The site on this GNAT family N-acetyltransferase posed a problem of mixed chemistry. Aromatic and aliphatic side chains lay among acids, bases and other polar groups, spread over helices, strands and loops. Covering a nonpolar surface is usually favorable, but it also strips water from the polar groups nearby, which then need partners of suitable charge and geometry.

The target sequence was: MNLAIRDAKLQDTEFILSGIRDIFRIEKCVFSDRVYRERKKFTKNAIKNKQVRVVIEENKPIGFSWFRISDLTPFGLDYGKWSRKYCWISFVYVVKGYRNQGIGSLLYDDIMKICKKKGIKQIMLDVFTVNKKSTRFHEKIGFKPLLGIFTMRAR

The starting design, a helical minibinder of 68 residues, was: MLEALYRQYLRAIDRIGREEGYSPEKVKKKKERLRKAKERVKKDYPKGLSTPRARNETFESFLSVVDD

The two are predicted to dock like this:
């Protein structure tokens, strides 16, 4: 399998949007015409700011990552201070027919290399901890839980 | 959580404006765009930032204003 990863181009906009639509569908979120138009604008801006990477097989995009580097902590929390800026990962997506072949790990490795080159030492993302498959996958590639919300029923 | 995040980003616009030499007009425009982004998030996620999707979409929306 010949794979290459490059910065997204404006020509990739509809591919990225189709992946986001699929993510919203899986998460049972509405993807209305208004959401599509808003996401299209965000996607074009993210491409121009080099926040989207695309994995290509034989000139065909088969996945993407979307992440940004910021000095603004998500949710107003101050986490560890390994560097002045943090990397926040918004999406890692692989087309359905290409999943479970290590392509997601390649996209995370690509993010890691970019962060190391830029002196970024902390990478963050947000998942529900009850999603054990996602949690296990992310722990296997090196992520550690940062926050926890516990609950119990009062009886 | 939405209001706290919104206030954080209002302060960020002021800080970045000082660091980058933004005109008062540019700062005002960015703050208005942030206010509109907050209102859209409230409409899209009326139960607040209770899911990772709601939080991610809010963070992206607010950062888009700051980055642009």
């Amino acid at each position: 399998m010949n794979l290459a990863i490059r910065d997204a181009k404006l020509q990739d906009t509809e591919f990225i949007l189709s992946g986001i639509r699929d993510i919203f569908r899986i998460e049972k979120c509405v993807f209305s015409d208004r959401v599509y138009r808003e996401r299209k604008k965000f996607t074009k801006n993210a491409i121009k700011n080099k926040q989207v990477r695309v994995v290509i097989e034989e000139n065909k995009p088969i996945g993407f990552s979307w992440f940004r580097i910021s000095d603004l902590t998500p949710f107003g929390l101050d986490y560890g201070k390994w560097s002045r800026k943090y990397c926040w990962i918004s999406f890692v997506y692989v087309v359905k027919g290409y999943r479970n072949q290590g392509i997601g790990s390649l996209l995370y490795d690509d993010i890691m290399k970019i962060c190391k080159k830029k002196g970024i030492k902390q990478i963050m993302l947000d998942v529900f901890t009850v999603n054990k498959k996602s949690t296990r996958f992310h722990e296997k590639i090196g992520f550690k839980p940062l926050l926890g919300i516990f609950t119990m029923r009062a009886r | 959580m939405l209001e706290a995040l919104y206030r954080q980003y209002l302060r960020a616009i002021d800080r970045i404006g000082r660091e980058e030499g933004y005109s008062p007009e540019k700062v005002k425009k960015k703050k208005e765009r942030l206010r509109k982004a907050k209102e859209r998030v409230k409409k899209d996620y009326p139960k607040g930032l209770s899911t990772p999707r709601a939080r991610n979409e809010t963070f992206e929306s607010f950062l888009s204003v700051v980055d642009d």

All structures and effects on binding described here were computed by a structure prediction model, and none was measured at the bench. At each step, a script chose edits to the running best, and the variant was compared with that design.

## Step 1: E60N and S64D

Together, E60N and S64D were predicted to be deleterious. Both positions lay in the binder's third helix, where E60 rested against target W66 and hydrogen-bonded to target S90, while S64 touched target F42. The variant could not be placed reliably on the target, so its contacts were unknown. The shorter, uncharged asparagine may have been a poor substitute, or the aspartate may have been costly beside an aromatic ring. The starting design remained the running best.

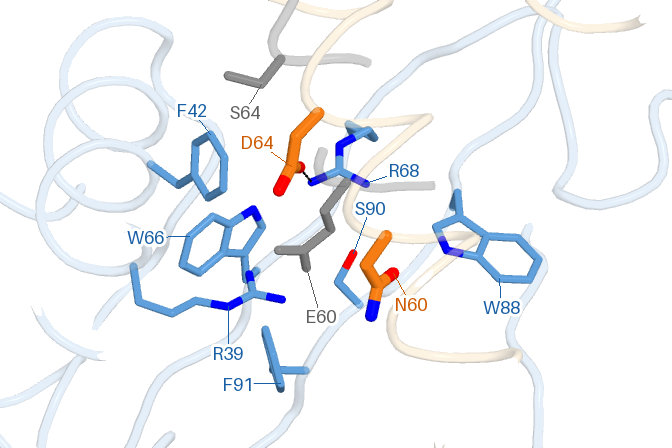
E60N and S64D near target F42, W66 and S90, with old side chains in gray, new ones in orange and target residues in blue. Here and below, any dashes link polar atoms that lie close in one sampled model; the text follows the consensus of the predictions, so the two can differ.

## Step 2: Y9L

The edit Y9L was predicted to be neutral. In the binder's first helix, tyrosine and leucine both lay against L72 in a target loop, which suggested that either could supply the nonpolar contact. Binder A12 and V66 lost touch with that leucine, while binder L5 reached target F75 and binder Q8 reached target L72 and T73. These shifts may have balanced out, and Y9 was kept.

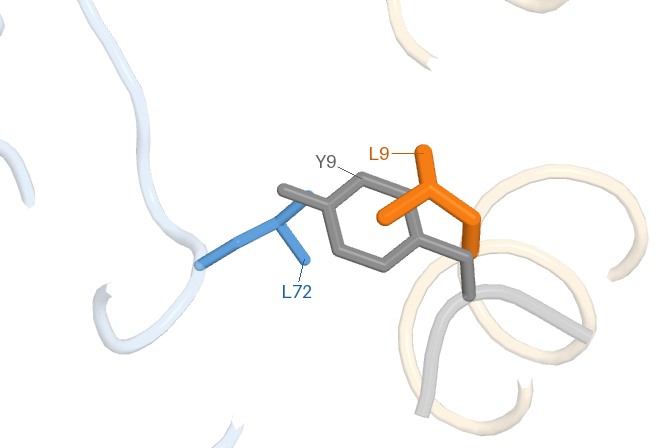
Y9L beside target L72.

## Step 3: R15F and D44L

For R15F with D44L, the prediction was strongly deleterious. Binder R15, in the first helix, had formed a salt bridge with target D71. Binder D44, in the second, had formed one with target R34, despite sitting near the like charge of target E38. No dependable model of the new complex emerged. Hydrophobic side chains cannot replace ion pairs, which plausibly explained the loss, although neither edit was tested alone. Both were dropped.

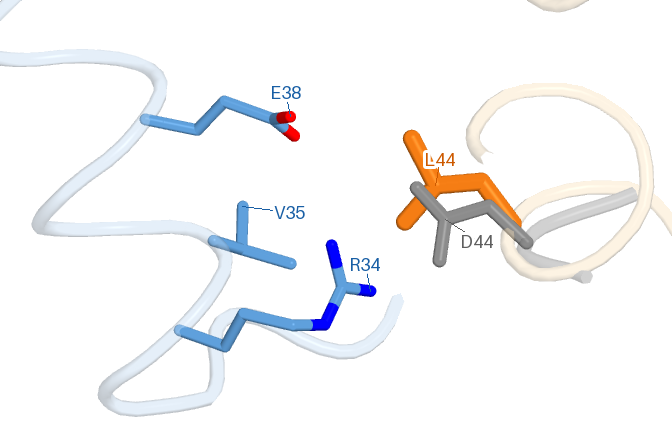
D44L, laid onto the earlier design's pose, near target R34, V35 and E38.

## Step 4: R53N and R55F

The pair R53N and R55F was predicted to be deleterious. Each of these third-helix arginines had done two jobs: R53 lay against target F24 and C29 while pairing with target E27, and R55 lay against target F75 while pairing with target D126. Arginine suits such mixed surroundings because its charge sits at the end of a long, partly nonpolar chain. The variant's placement was uncertain, but neither replacement offered that combination, and neither was kept.

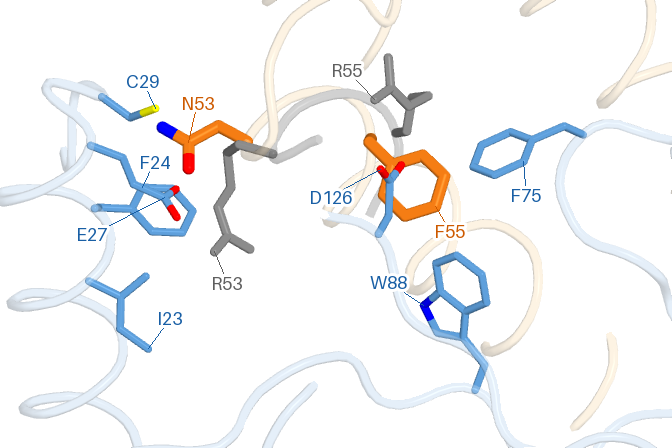
R53N and R55F, laid onto the earlier design's pose, near target F24, E27, F75 and D126.

## Step 5: R53K and E57D

R53K and E57D were predicted to be strongly deleterious in combination. One helical turn apart, binder R53 and E57 had both touched target F24 and formed salt bridges with target E27 and R39, respectively. The edits preserved both charges, yet the variant had no convincing position on the target. Reach or shape therefore seemed to matter at one or both positions. The running best stayed as it was.

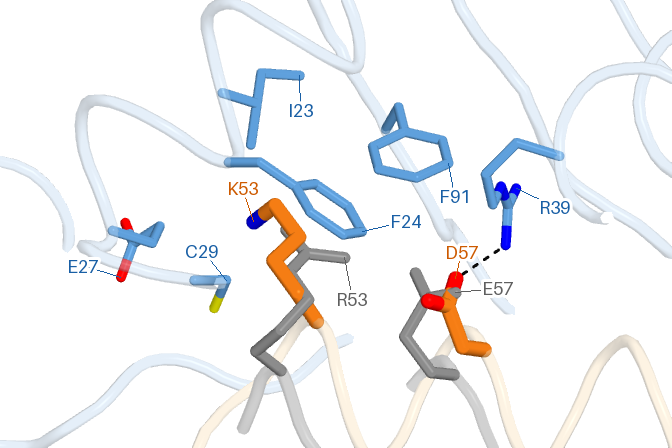
R53K and E57D among target F24, E27, C29 and R39.

## Step 6: P52S and S64I

A deleterious effect was predicted for P52S with S64I. Binder P52, at the start of the third helix, had nestled against target D126, V127 and F128, and binder S64 had met target F42. The new complex was too uncertain to interpret. Serine may have lacked the rigidity and nonpolar surface of proline, or the branched isoleucine may have fitted poorly. Both edits were set aside.

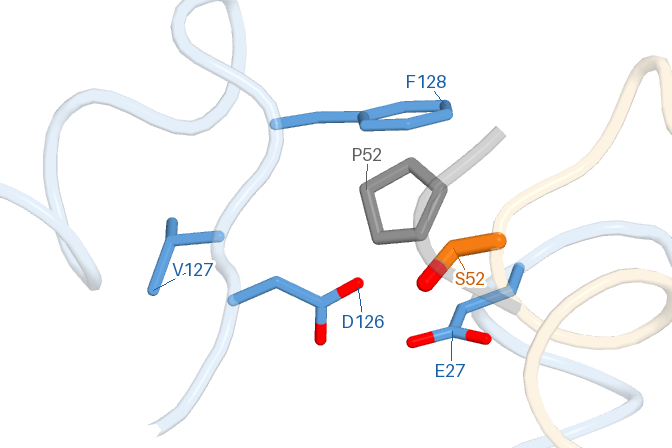
P52S near target E27, D126, V127 and F128.

## Step 7: F59L and S64Y

Together, F59L and S64Y were predicted to be beneficial. Where serine had touched only target F42, binder Y64 spread across K41, F42 and N45 of a target helix. Binder L59 kept the phenylalanine's contact with target W88 but lost target P74, and binder E60 no longer packed against target S90. The broader cover from the tyrosine ring was a plausible source of the gain, though the leucine could also have contributed. Both edits entered the running best.

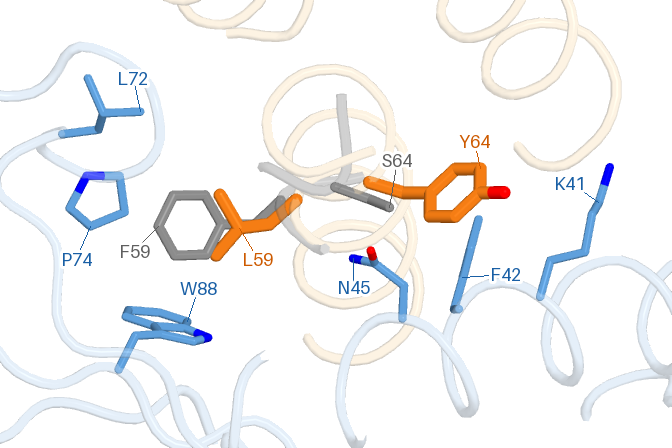
F59L and S64Y with target K41, F42, N45, P74 and W88.

## Step 8: L63W

The prediction for L63W was beneficial. In the third helix, leucine had leaned on target R68. Tryptophan retained that contact and also reached W88 on the target's strands, while binder L59 gained contact with target F75. A broad indole ring can lie against both arginine and aromatic side chains, so it probably filled this space more fully. W63 was carried forward.

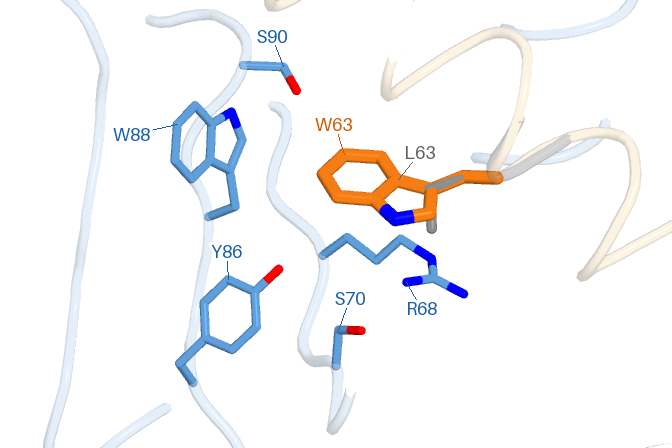
L63W near target R68, S70 and W88.

## Step 9: Y64F

Y64F was predicted to be neutral. Phenylalanine covered target K41, F42 and N45 just as tyrosine had. Because the two differ only by a hydroxyl, the comparison suggested that the ring did most of the work at this position. The running best retained Y64.

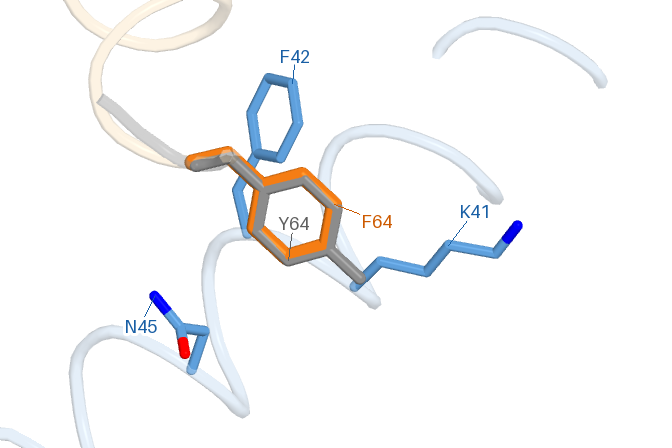
Y64F beside target K41, F42 and N45.

## Step 10: R55K

The edit R55K was predicted to be deleterious. Lysine still touched target F75 and formed a salt bridge with target D126, so the contacts did not explain the result. Arginine's flat guanidinium group may have offered better packing or hydrogen-bond geometry than a single amino group. R55 stayed.

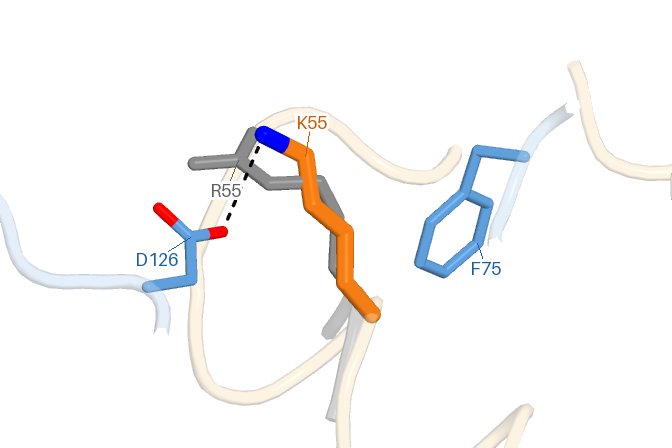
R55K with target F75 and D126.

## Step 11: E60D

A beneficial effect was predicted for E60D. Glutamate had lain against target F42 and W66, with hydrogen bonds to target W66 and S90. Aspartate, one methylene shorter, kept the bond to S90 and exchanged the aromatic neighbors for a salt bridge with target R39. Binder N56 also gained a hydrogen bond to the backbone of target S90, and binder R40 settled against target E38, although binder R53 came near the like charge of target R39. The acid was probably better accommodated beside a positive partner. D60 joined the running best.

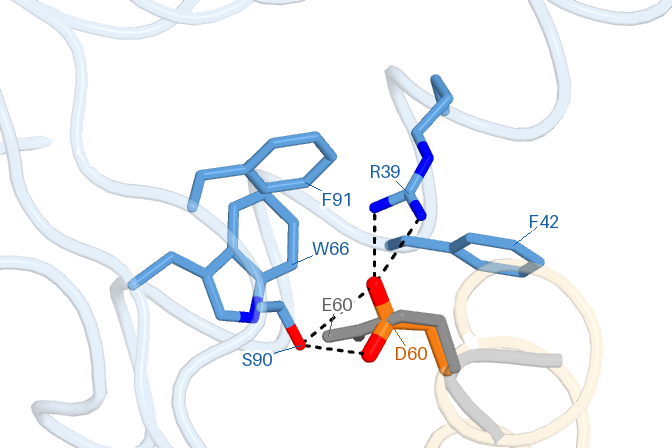
E60D among target R39, F42, W66 and S90.

## Step 12: R40K and P52E

R40K with P52E was predicted to be strongly deleterious. In the second helix, K40 preserved the salt bridge with target E38 but lost arginine's packing against target R34 and E38. Binder E52 still touched target D126 and V127, but lost target F128 and brought a negative charge near target E27. Binder N56 also lost its contacts with target S90. Repulsion and reduced nonpolar cover at position 52 offered a likely explanation, though R40K could not be excluded. Neither edit was retained.

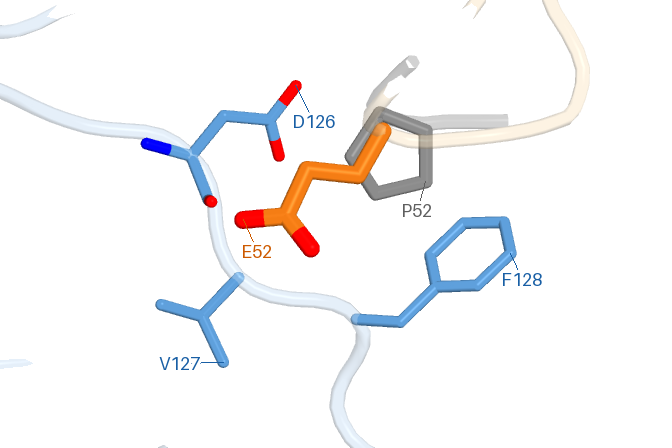
P52E beside target D126, V127 and F128.

## Step 13: S61A and D67T

The pair S61A and D67T was predicted to be beneficial. Alanine kept serine's contact with target F42, and it is both less polar and more favorable in a helix. Near the end of the third helix, D67 had hydrogen-bonded to target Q51 and paired with target R68, whereas T67 hydrogen-bonded to target N45. Binder W63 took up a hydrogen bond to target Q51, while binder R40 stopped packing against target E38. Either the alanine or the rearranged polar network could have accounted for the gain, and both edits were carried forward.

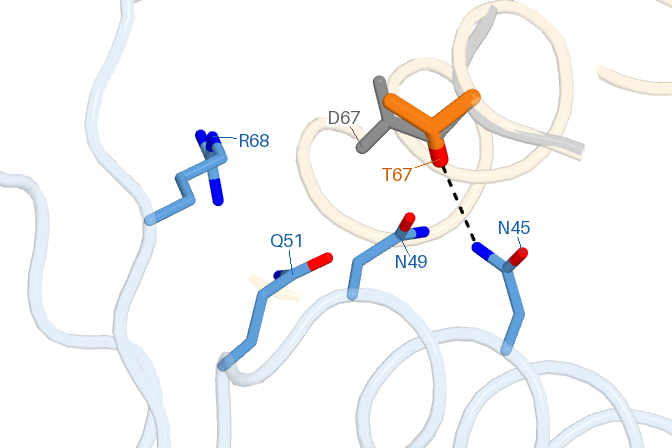
D67T near target N45, N49, Q51 and R68.

## Step 14: P52L and Y64H

For P52L with Y64H, the prediction was strongly deleterious. Binder L52 still met target D126, V127 and F128, and H64 still met target K41, F42 and N45, even adding a hydrogen bond to N45. Only the contact between binder L59 and target F75 disappeared, which hardly explained so large an effect. Proline's constraint on the backbone, or the larger and less polar ring at position 64, may have mattered. The running best was unchanged.

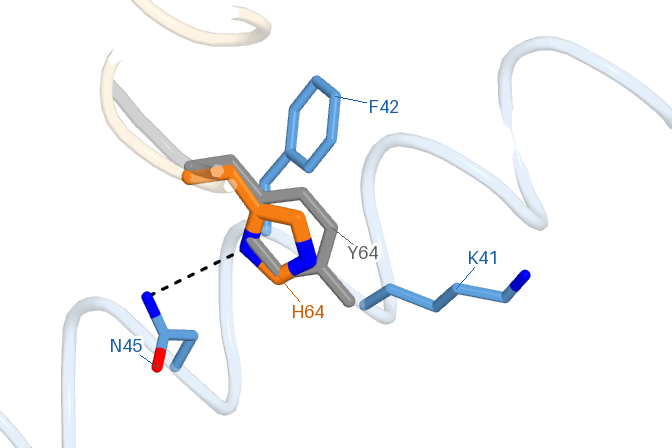
Y64H beside target K41, F42 and N45.

## Step 15: A61I

A61I was predicted to be deleterious. Both side chains touched target F42. Elsewhere, binder Q8 gained a hydrogen bond to target T73 and binder D44 moved away from the like charge of target E38, so the contacts revealed no obvious penalty. Isoleucine, bulky and branched close to the backbone, may have crowded a closely fitting part of the helix. Alanine was kept.

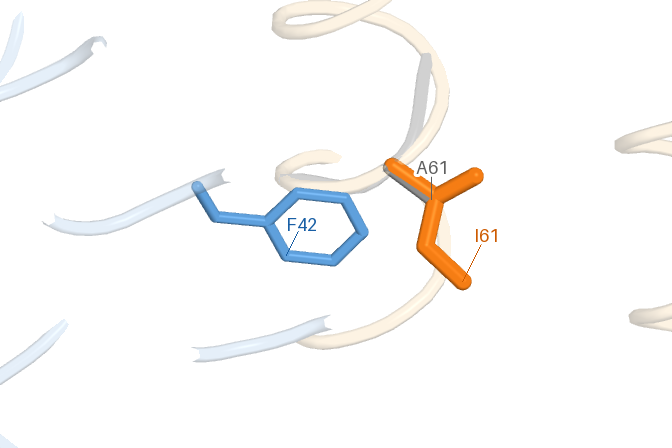
A61I next to target F42.

## Step 16: T67Y

The prediction for T67Y was deleterious. Tyrosine gave up threonine's hydrogen bond to target N45 and only grazed target D71 and L72. Binder W63 now rested against target Q51 without hydrogen-bonding to it and lost touch with target S70, while binder R40 lost its packing against target R34. The large ring appeared to disturb a polar network while burying little in return. T67 remained.

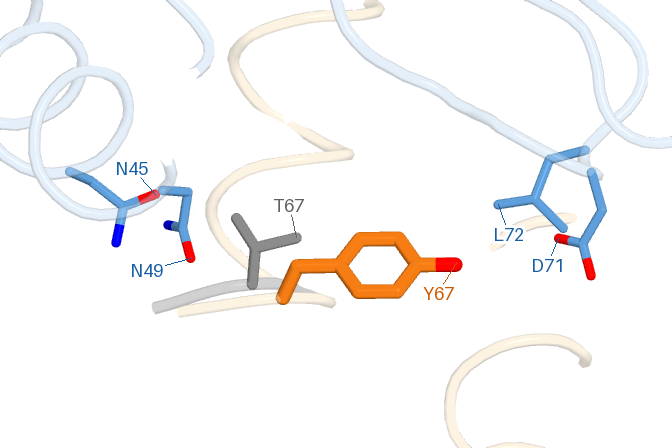
T67Y with target N45, N49, D71 and L72.

## Step 17: R53Q and E57A

Together, R53Q and E57A were predicted to be strongly deleterious. Binder Q53 touched target E27 and C29, but lacked arginine's salt bridge and its contact with target F24. Binder A57 made no lasting contact, where glutamate had touched target F24 and paired with target R39. The hydrogen bond from binder W63 to target Q51 also vanished. As in step 5, this pair of positions seemed to need long, charged side chains, although their separate contributions remained unknown. Both edits were discarded.

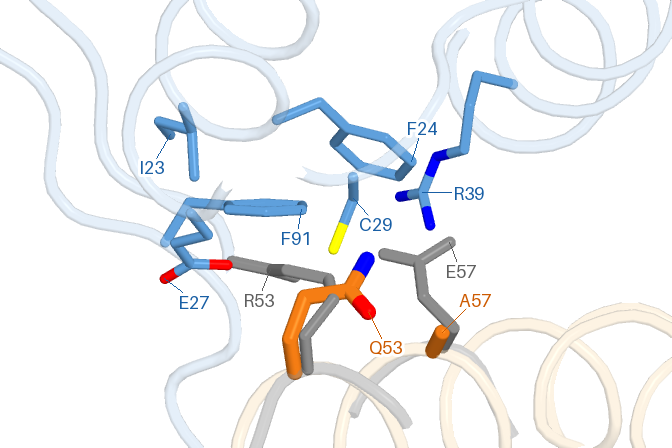
R53Q and E57A among target F24, E27, C29 and R39.

## The final design and what the target favored

The overall best was the design from step 13, carrying F59L, E60D, S61A, L63W, S64Y and D67T. Relative to the start, these edits together were predicted to be strongly beneficial, and the interface was modelled with confidence.

Its sequence was: MLEALYRQYLRAIDRIGREEGYSPEKVKKKKERLRKAKERVKKDYPKGLSTPRARNETLDAFWYVVTD

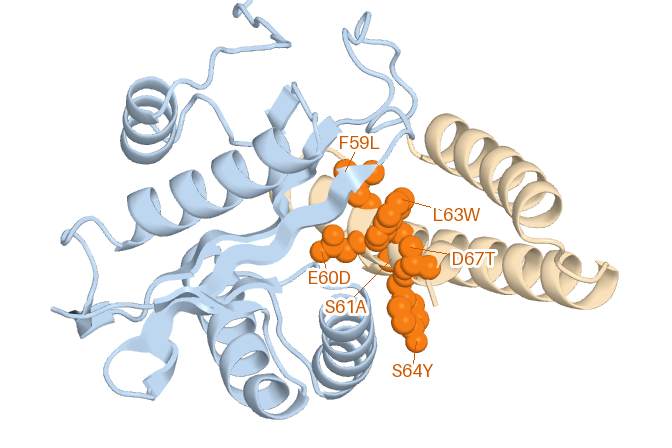
The whole final complex, with the target in pale blue, the binder in pale orange and side chains that differ from the start as orange spheres.

The predictions favored an interface carried by the binder's third helix. It began with proline at 52 against the target's D126 to F128 loop, followed by arginines at 53 and 55 and glutamate at 57, which paired with target E27, D126 and R39 while covering aromatic neighbors. At 60, the shorter aspartate was preferred, and in the final model it linked target R39, R68 and S90. Farther along, the predictions favored a small residue at 61 against target F42, tryptophan at 63 beside target R68 and Q51, and tyrosine or phenylalanine at 64 across target K41, F42 and N45. Leucine at 59 and threonine at 67 belonged to this arrangement, though each arrived with another edit. The other helices added a nonpolar contact from position 9 to target L72 and salt bridges from positions 15, 40 and 44 to target D71, E38 and R34.

Single edits gave the clearest predictions of what to avoid in the binder: lysine at 55, isoleucine at 61 and tyrosine at 67. Paired edits argued, less specifically, against replacing P52, shortening or neutralizing R53 and E57, and making R15 and D44 hydrophobic. Overall, the predictions favored charges with suitable reach, broad rings at 63 and 64, and compact side chains at 61 and 67.